# Fitting a nanobody to a RelE/StbE family toxin

The surface this nanobody covers is mostly helical, with a small patch of strand alongside, and it mixes hydrophobic side chains with polar and charged ones. It belongs to a RelE/StbE family mRNA interferase toxin from a type II toxin-antitoxin system of the Microgenomates group. Every structure and binding effect described here is computed, not measured.

Target sequence: MLKIKNTGRFDKEYRLLVQDNPELAGLVTKQVELFVKNPKDTRIRNHKLTKSMLGKWAFGVTGDIRIVYEWQGKNVVRFLAIGGHSEVYN

Starting nanobody: EVQLVESGGGLVQPGGSLRLSCAASDYTSNIFNMGWYRQAPGKGREFVAAIFFFDIINYADSVKGRFTISRDNSKNTVYLQMNSLRAEDTAVYYCAAFSPASPSDRYWGQGTQVTVSS

Predicted complex (target, then binder):
Amino acid sequence: MLKIKNTGRFDKEYRLLVQDNPELAGLVTKQVELFVKNPKDTRIRNHKLTKSMLGKWAFGVTGDIRIVYEWQGKNVVRFLAIGGHSEVYN
Amino acid sequence: EVQLVESGGGLVQPGGSLRLSCAASDYTSNIFNMGWYRQAPGKGREFVAAIFFFDIINYADSVKGRFTISRDNSKNTVYLQMNSLRAEDTAVYYCAAFSPASPSDRYWGQGTQVTVSS
Repeated sequence: MLKIKNTGRFDKEYRLLVQDNPELAGLVTKQVELFVKNPKDTRIRNHKLTKSMLGKWAFGVTGDIRIVYEWQGKNVVRFLAIGGHSEVYN
Repeated sequence: EVQLVESGGGLVQPGGSLRLSCAASDYTSNIFNMGWYRQAPGKGREFVAAIFFFDIINYADSVKGRFTISRDNSKNTVYLQMNSLRAEDTAVYYCAAFSPASPSDRYWGQGTQVTVSS
């Protein structure tokens, strides 16, 4: 079973996202549930990142909103950021 | 289909306390994303507090420090502890569950009346 640990950055960004866009809360939960069930589910568009983000991964919440994360072991992931394309890769 | 039932409303004096409860009876998805809104007569429905996935909590500025949202996952229930109540808190309080299955992105309860009056 996948275990999720959040960073302070992820928590802050998620709080602001759902404060400003509460309609996204259910979508985030849905996509995280799909990810936990099967990270290879094509509906979440999970993929490795390159260049300055080498070693990290991302999966989609909406067409623009995504979650950036890293593996911290066989069954543990750490959520690093959530937001739009231009916001999460900085 | 999610059904939400609020309880705990009533009449209290200024400075008093109430605890609202919202039970989700037919949960098929997101117990994790629930909150409270309120509507005073002649006004629009306004956000009060919400508890989201990962236990992330937001409060409206007007209630910070006086209201506390919490949940009991074993009972599929969200609570709103309301302390230091003021006349301006008088409203119908609505529970909401945020869900992509709803066309309006959330389900609503029928509301419970809170009246703060001398």

Numbering runs sequentially along each chain, with no antibody scheme. At the start, the binder's CDR2 covers the target's Tyr14 and nearby strands, CDR1 meets Ala25 and Thr29, and CDR3 lies along the helix from Pro22 to Leu27. Each design makes substitutions in the parent, meaning the best binder so far.

## 1. F53Y and P100L

The binder's Phe53, in CDR2, packs against target Tyr14, Thr29 and Val32, while Pro100 in CDR3 rests on Gly26 and Leu27. Following F53Y and P100L, the target is predicted to be bound less well than by the parent.

Tyr53 hydrogen-bonds to target Glu33 but leaves Tyr14, and Leu100 shifts to Thr29. The new polar bond may not repay the disturbed packing, though either substitution could be responsible. The parent stays.

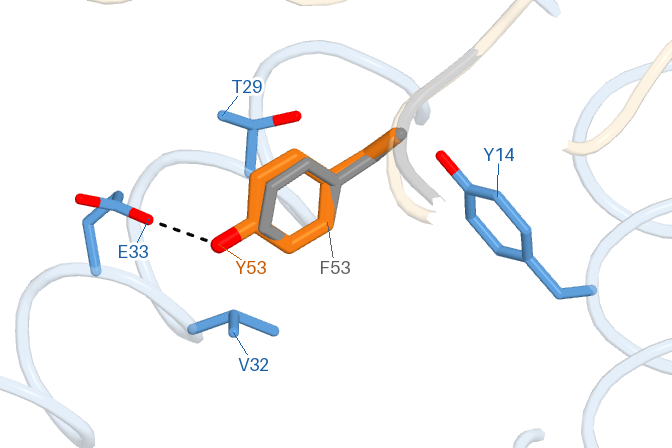
F53Y beside target Tyr14, Thr29, Val32 and Glu33, with the old side chain gray, the new one orange and target residues blue. Each close-up shows one of several predicted models, with close polar atoms joined by dashes; the text follows the consensus of the predictions, so the two can differ.

## 2. F53L and N58V

Phe53 again starts against target Tyr14, Thr29 and Val32, and the binder's Asn58, also in CDR2, hydrogen-bonds to the Arg15 backbone. With F53L and N58V applied, predicted binding is enhanced.

Leu53 keeps the ring's partners, and Val58 packs on target Gln19. In CDR3, Pro103 takes over Gly26 and Leu27 from Pro100, and Asp105 stops packing against the like-charged target Glu23. Compact hydrophobic side chains may let the loops settle better, but the credit is shared. This becomes the parent.

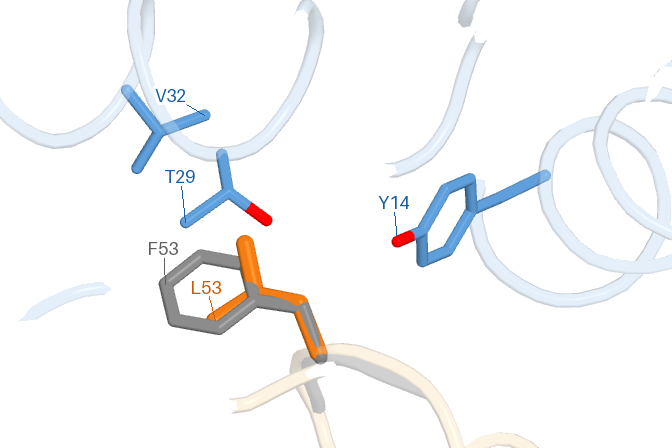
F53L with target Tyr14, Thr29 and Val32.

## 3. N33L and V58T

The binder's Asn33, in CDR1, packs on target Ala25 and hydrogen-bonds to its backbone and to Thr29. Val58 touches Gln19. Basically, N33L with V58T pushes predicted binding sharply downward.

No reliable bound arrangement emerges. Leucine cannot make the amide's hydrogen bonds, and threonine adds polarity at a packing contact, so both are plausible causes. Neither is kept.

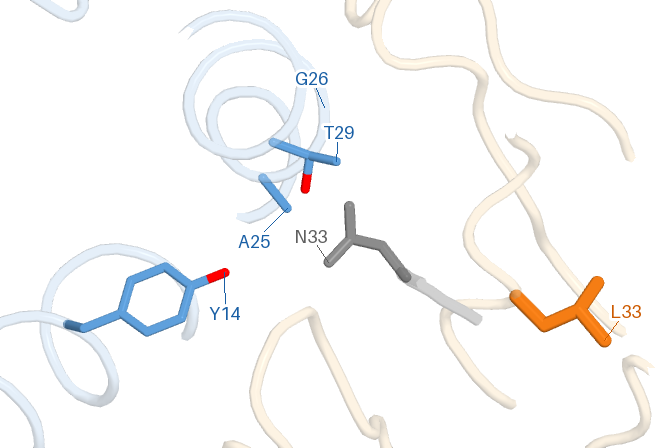
N33L laid onto the earlier design's pose, near target Tyr14, Ala25, Gly26 and Thr29.

## 4. N33T and F98W

Asn33 bridges target Ala25 and Thr29, and Phe98 in CDR3 sits against Pro22. Here's my read on N33T with F98W: a large predicted loss in affinity.

Trp98 hydrogen-bonds to the target's Pro22 backbone, but Thr33 only grazes Thr29, and the binder's Phe32 and Leu53 lose that residue too. Threonine is probably too short to replace the asparagine bridge. The parent stands.

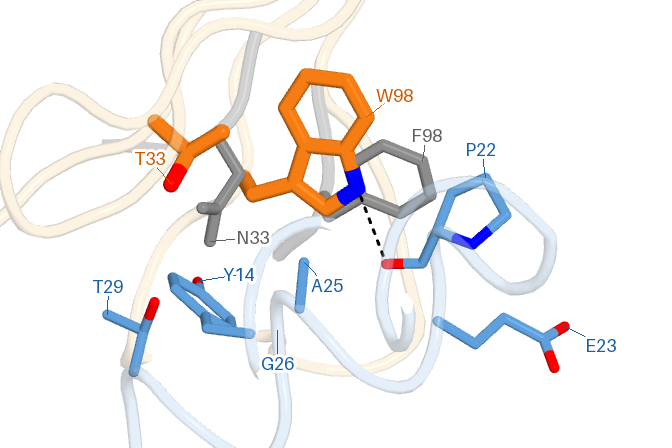
N33T and F98W with target Tyr14, Pro22, Glu23, Ala25, Gly26 and Thr29.

## 5. P103G and S104F

In CDR3, Pro103 lies on target Gly26 and Leu27, and Ser104 just brushes Glu23. P103G and S104F in the binder are predicted to leave it on par with the parent.

Gly103 has no lasting contact, while Phe104 packs on target Glu23 and Leu27. One hydrophobic contact seems to stand in for another, and the pair is not carried forward.

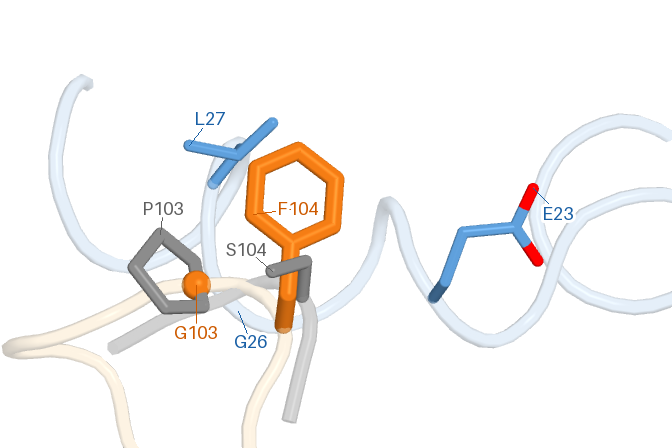
P103G and S104F with target Glu23, Gly26 and Leu27.

## 6. I57Y and F98Y

Ile57 in CDR2 hardly reaches target Arg15, and Phe98 packs on Pro22. Following I57Y and F98Y, the target should be bound about as well as by the parent, according to the prediction.

Tyr57 hydrogen-bonds to target Arg15 through its backbone. Tyr98 spreads over Pro22, Glu23 and Gly26 and bonds to the Glu23 backbone. The added contacts bring no clear benefit, for reasons they don't reveal, and the parent remains.

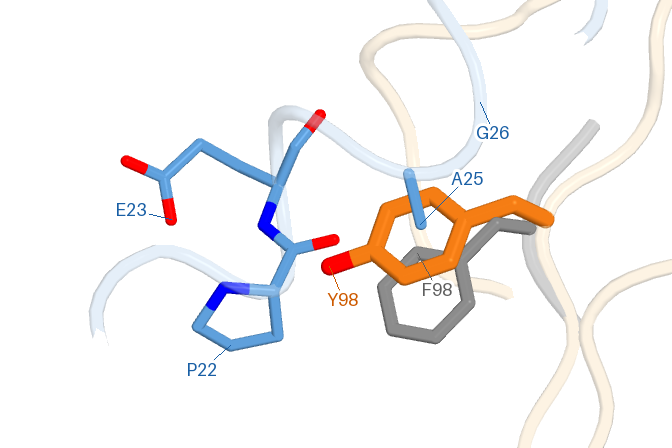
F98Y with target Pro22, Glu23, Ala25 and Gly26.

## 7. N33G and R106Y

Asn33 holds target Ala25 and Thr29, whereas Arg106 in CDR3 only skims Pro22. With N33G and R106Y applied, computed binding is greatly reduced.

The complex has no dependable pose. Glycine removes the hydrogen-bonding side chain altogether, which looks the likelier cause, although R106Y may contribute. Both are dropped.

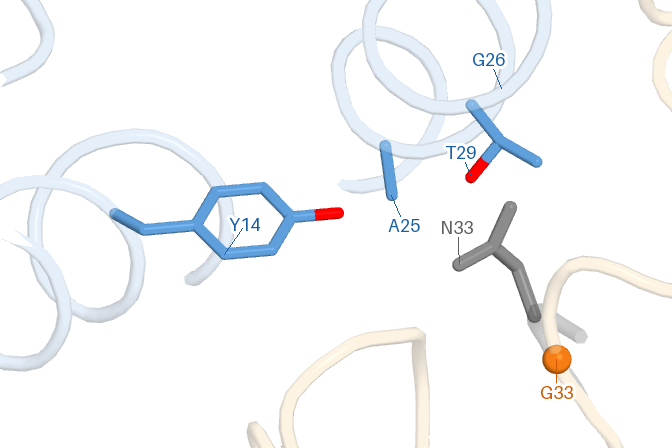
N33G with target Tyr14, Ala25, Gly26 and Thr29.

## 8. F52M and I57V

Phe52 in CDR2 packs on target Tyr14, Val18 and Ala25, and Ile57 sits at the fringe of Arg15. Basically, F52M with I57V sends modelled binding far downward.

Met52 retains only Ala25, Val57 makes no steady contact, and the binder's Leu53 slips off target Thr29. Flexible methionine may fill the space by Tyr14 and Val18 poorly. The parent is unchanged.

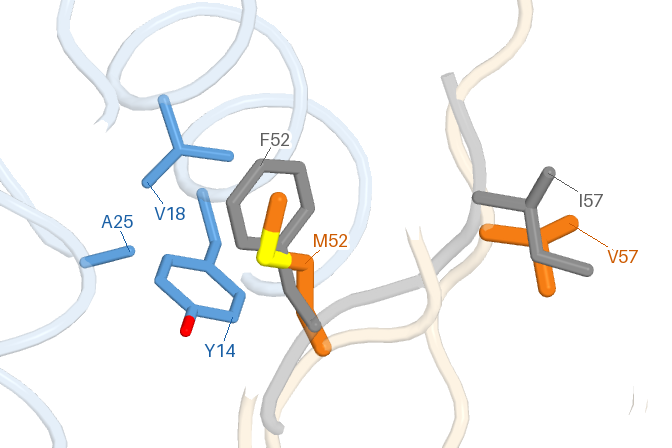
F52M and I57V with target Tyr14, Val18 and Ala25.

## 9. I57N and V58I

Ile57 lightly touches target Arg15, and Val58 packs on Gln19. My read on I57N with V58I is a steep drop in predicted affinity.

Asn57 makes a backbone hydrogen bond to Arg15, and Ile58 still meets Gln19. Farther away, the binder's Leu53 loses target Thr29, and Pro103 loses Gly26 and Leu27. The nanobody may be sitting differently, but the local contacts don't explain why. The pair is discarded.

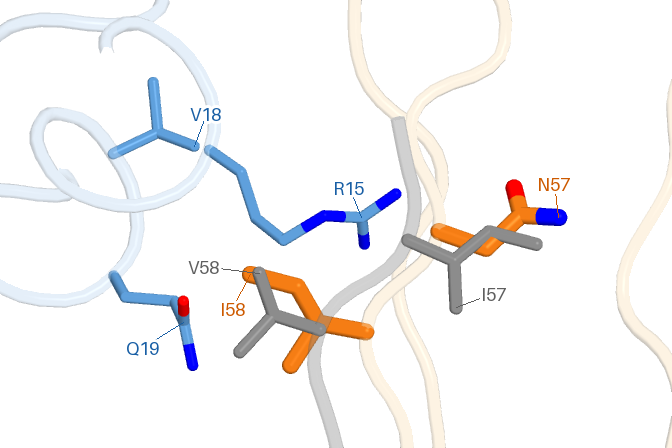
V58I and I57N with target Arg15, Val18 and Gln19.

## 10. F52A and V58A

Phe52 covers target Tyr14, Val18 and Ala25, with Val58 against Gln19. F52A and V58A in the binder give what is expected to be a much poorer binder than the parent.

Ala52 reaches only Tyr14, while Ala58 keeps Gln19. Contacts appear elsewhere, including binder Tyr37 on target Pro22, but they probably cannot replace the lost hydrophobic volume. The parent stays.

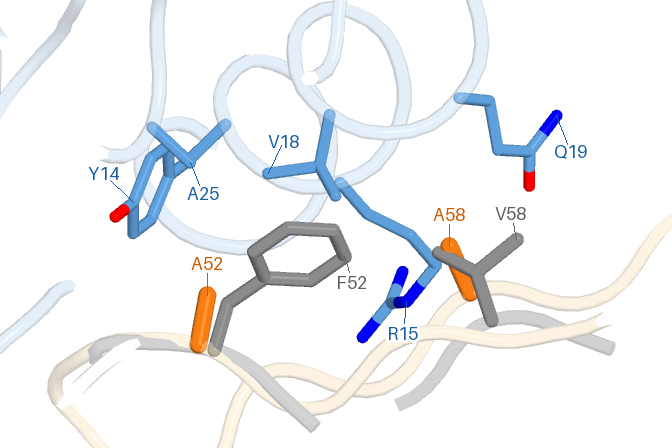
F52A and V58A with target Tyr14, Arg15, Val18, Gln19 and Ala25.

## 11. N33S and F54L

Asn33 bonds to target Ala25 and Thr29. Phe54 in CDR2 nestles among Ile4, Asn6 and Phe79 on the strands and the helical Phe10 and Tyr14. Following N33S and F54L, the target is predicted to be bound far more weakly.

No convincing pose is found. Serine has less reach than asparagine, and leucine lacks a flat ring for that aromatic pocket. Either could be enough, and neither is retained.

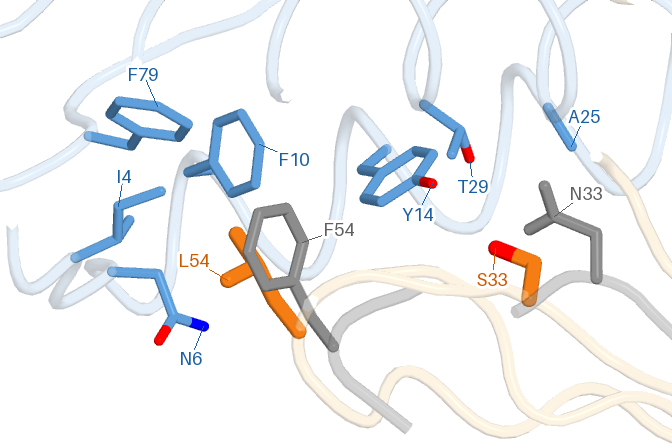
F54L and N33S with target Ile4, Asn6, Phe10, Tyr14, Ala25, Thr29 and Phe79.

## 12. V58T and P103W

Val58 rests on target Gln19, and Pro103 on Gly26 and Leu27. With V58T and P103W applied, predicted binding falls a long way.

Thr58 moves to target Arg15, and Trp103 packs on Glu23 and Leu27. Both still touch the target, so the size of the loss is hard to explain, though a hydroxyl at 58 or bulk at 103 might fit badly. The parent holds.

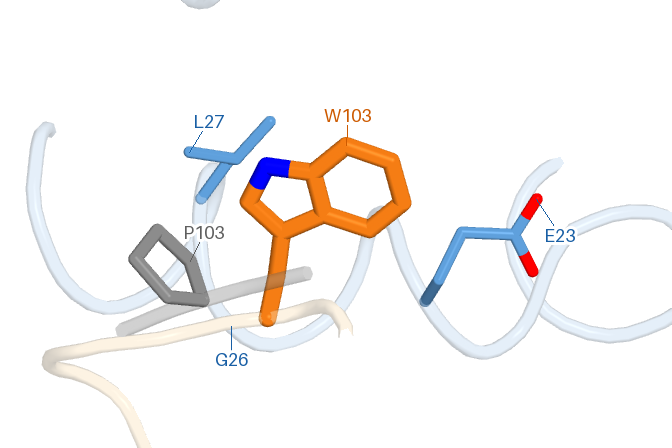
P103W with target Glu23, Gly26 and Leu27.

## 13. F52I and F98W

Phe52 contacts target Tyr14, Val18 and Ala25, and Phe98 contacts Pro22. Basically, F52I with F98W pushes predicted binding upward.

Ile52 keeps Tyr14 and Val18 and gives up Ala25. Trp98 covers Pro22, Ala25 and Gly26 and hydrogen-bonds to the Pro22 backbone. The binder's Phe47 also gains target Pro22, while Ile57 and Val58 engage Arg15.

The substitutions may be complementary, with the larger indole taking over where the smaller isoleucine withdraws. Since F98W also appears in design 4, that loss likely owes much to N33T. This design becomes the parent.

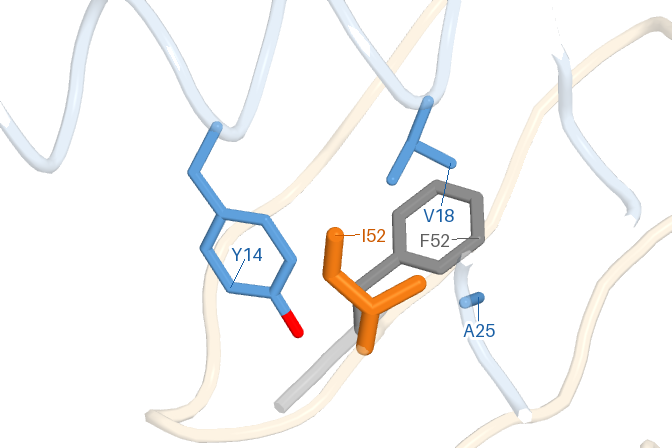
F52I with target Tyr14, Val18 and Ala25.

## 14. I56D and W98H

Ile56 in CDR2 packs on target Asp11, Tyr14 and Arg15, and Trp98 spans Pro22, Ala25 and Gly26. Here's my read on I56D with W98H: probably a major loss in computed affinity.

The binding pose becomes uncertain. Aspartate would replace hydrophobic packing with a negative charge near target Asp11, and histidine offers much less surface than tryptophan. Both are set aside.

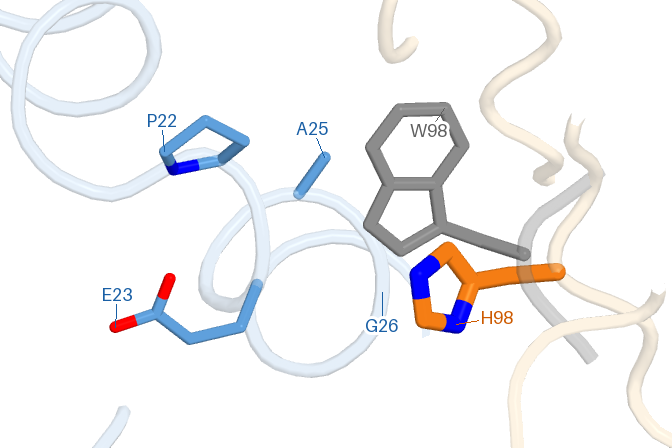
W98H laid onto the earlier design's pose, near target Pro22, Glu23, Ala25 and Gly26.

## 15. I52V and L53T

Ile52 lies against target Tyr14 and Val18, and Leu53 against Thr29 and Val32. I52V and L53T in the binder are predicted to weaken it greatly relative to the parent.

Val52 trades Val18 for Ala25, and Thr53 hydrogen-bonds to Thr29 but leaves Val32. The binder's Phe54 picks up Val32, and Arg106 forms a salt bridge with target Glu23. These gains apparently cannot offset shrinking two hydrophobic side chains, so the parent stays.

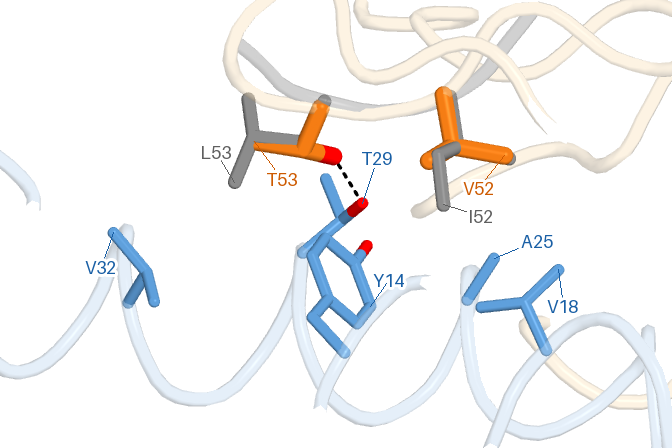
I52V and L53T with target Tyr14, Val18, Ala25, Thr29 and Val32.

## 16. L53W and I57E

Leu53 packs on target Thr29 and Val32, and the Ile57 backbone bonds to Arg15. Following L53W and I57E, the target is expected to be bound far worse than by the parent.

No pose can be trusted here. Tryptophan may overfill a site that suits leucine. Glutamate could still make the backbone bond, but the effect of its charge is unknown. Neither goes forward.

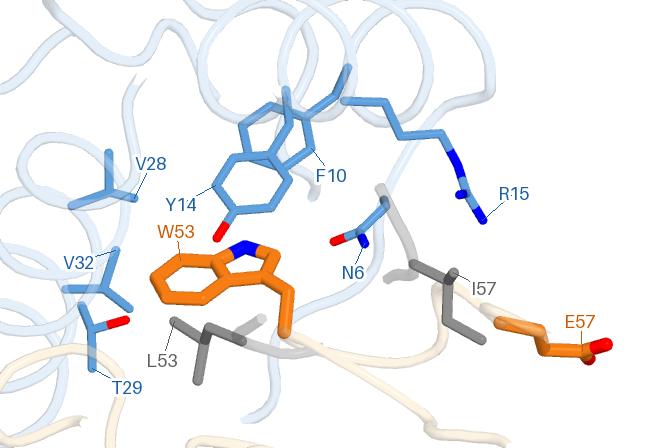
L53W and I57E with target Asn6, Phe10, Tyr14, Arg15, Val28, Thr29 and Val32.

## 17. F32L and N33Y

In CDR1, Phe32 packs on target Thr29, and Asn33 bonds to Thr29 and the Ala25 backbone. With F32L and N33Y applied, modelled binding is strongly reduced.

Leu32 keeps Thr29 and adds Glu33. Tyr33 packs on Ala25 and Gly26 and bonds to the Gly26 backbone, but the asparagine's bonds are gone. The binder's Trp98 also loses its bond to target Pro22, and Pro103 leaves Lys30, suggesting that the ring crowds CDR3. The parent is kept.

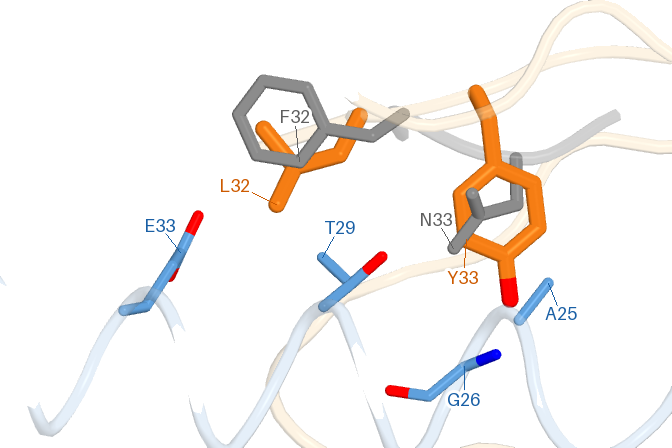
N33Y and F32L with target Ala25, Gly26, Thr29 and Glu33.

## 18. N33L and I52V

Asn33 links target Ala25 and Thr29, and Ile52 touches Tyr14 and Val18. Basically, N33L with I52V drives predicted binding far downward.

Leu33 packs on Ala25 without hydrogen bonds, Val52 keeps only Tyr14, and the binder's Trp98 loses its bond to target Pro22. Leucine roughly matches asparagine in size, so polarity probably matters at 33, though the shorter valine may share the blame. Both are dropped.

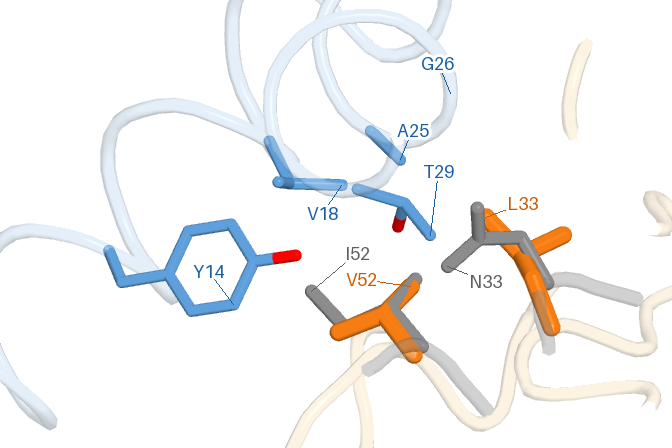
N33L and I52V with target Tyr14, Val18, Ala25, Gly26 and Thr29.

## 19. I52M and W98I

Ile52 packs on target Tyr14 and Val18, while Trp98 covers Pro22, Ala25 and Gly26. My read on I52M with W98I is that predicted affinity drops heavily.

The complex has no credible pose. Methionine lacks isoleucine's branched shape, and isoleucine at 98 supplies neither a broad ring nor a hydrogen-bond donor, so both sites may suffer. The parent remains.

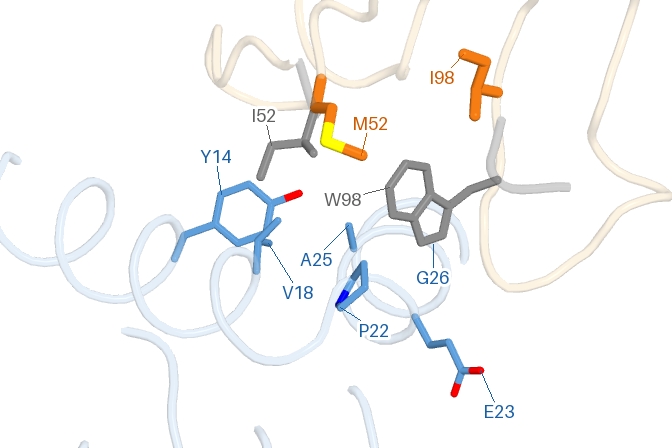
I52M and W98I with target Tyr14, Val18, Pro22, Glu23, Ala25 and Gly26.

## The best design and what this target wants

Design 13 is the best overall, carrying F52I, F53L, N58V and F98W. It is predicted to bind far better than the starting nanobody, with a confidently modelled interface.

Final nanobody: EVQLVESGGGLVQPGGSLRLSCAASDYTSNIFNMGWYRQAPGKGREFVAAIILFDIIVYADSVKGRFTISRDNSKNTVYLQMNSLRAEDTAVYYCAAWSPASPSDRYWGQGTQVTVSS

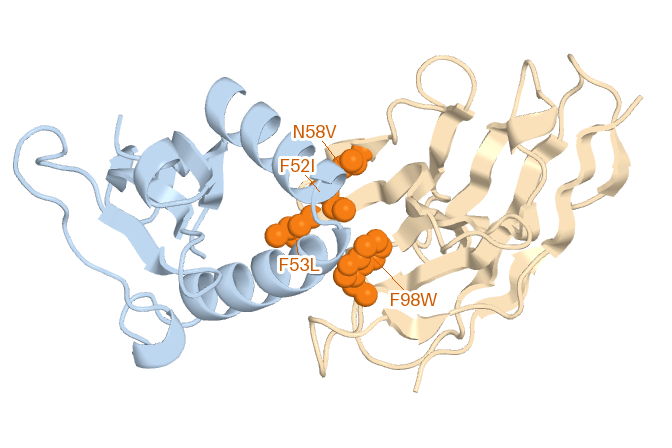
The whole final complex, with the target pale blue, the binder pale orange and side chains that differ from the start as orange spheres.

Substitutions come in pairs throughout, so preferences at single positions are inferences. The predictions favor a hydrophobic CDR2 with closely matched side chains. That means isoleucine at 52 against target Tyr14 and Val18, leucine at 53 against Thr29 and Val32, and valine at 58 against Arg15, Val18 and Gln19. They also support keeping the binder's Phe54 in the aromatic pocket and Ile56 over target Asp11, Tyr14 and Arg15, although each is changed only once.

On the helix bearing target Ala25 and Thr29, the predictions favor asparagine at binder position 33, whose amide bonds to both. Every design that replaces it fares far worse. Position 98 appears to want a large aromatic over target Pro22, with tryptophan alongside Ile52 the best combination seen. Positions 103 and 104 allow some exchange of contacts around target Leu27.

The predictions argue against shrinking position 52 below isoleucine or using methionine there, placing polar or very bulky residues at 53, putting an acid at 56, and using smaller side chains at 98. In these models, an extra hydrogen bond or salt bridge does not rescue a design that gives up its hydrophobic fit or the Asn33 bridge.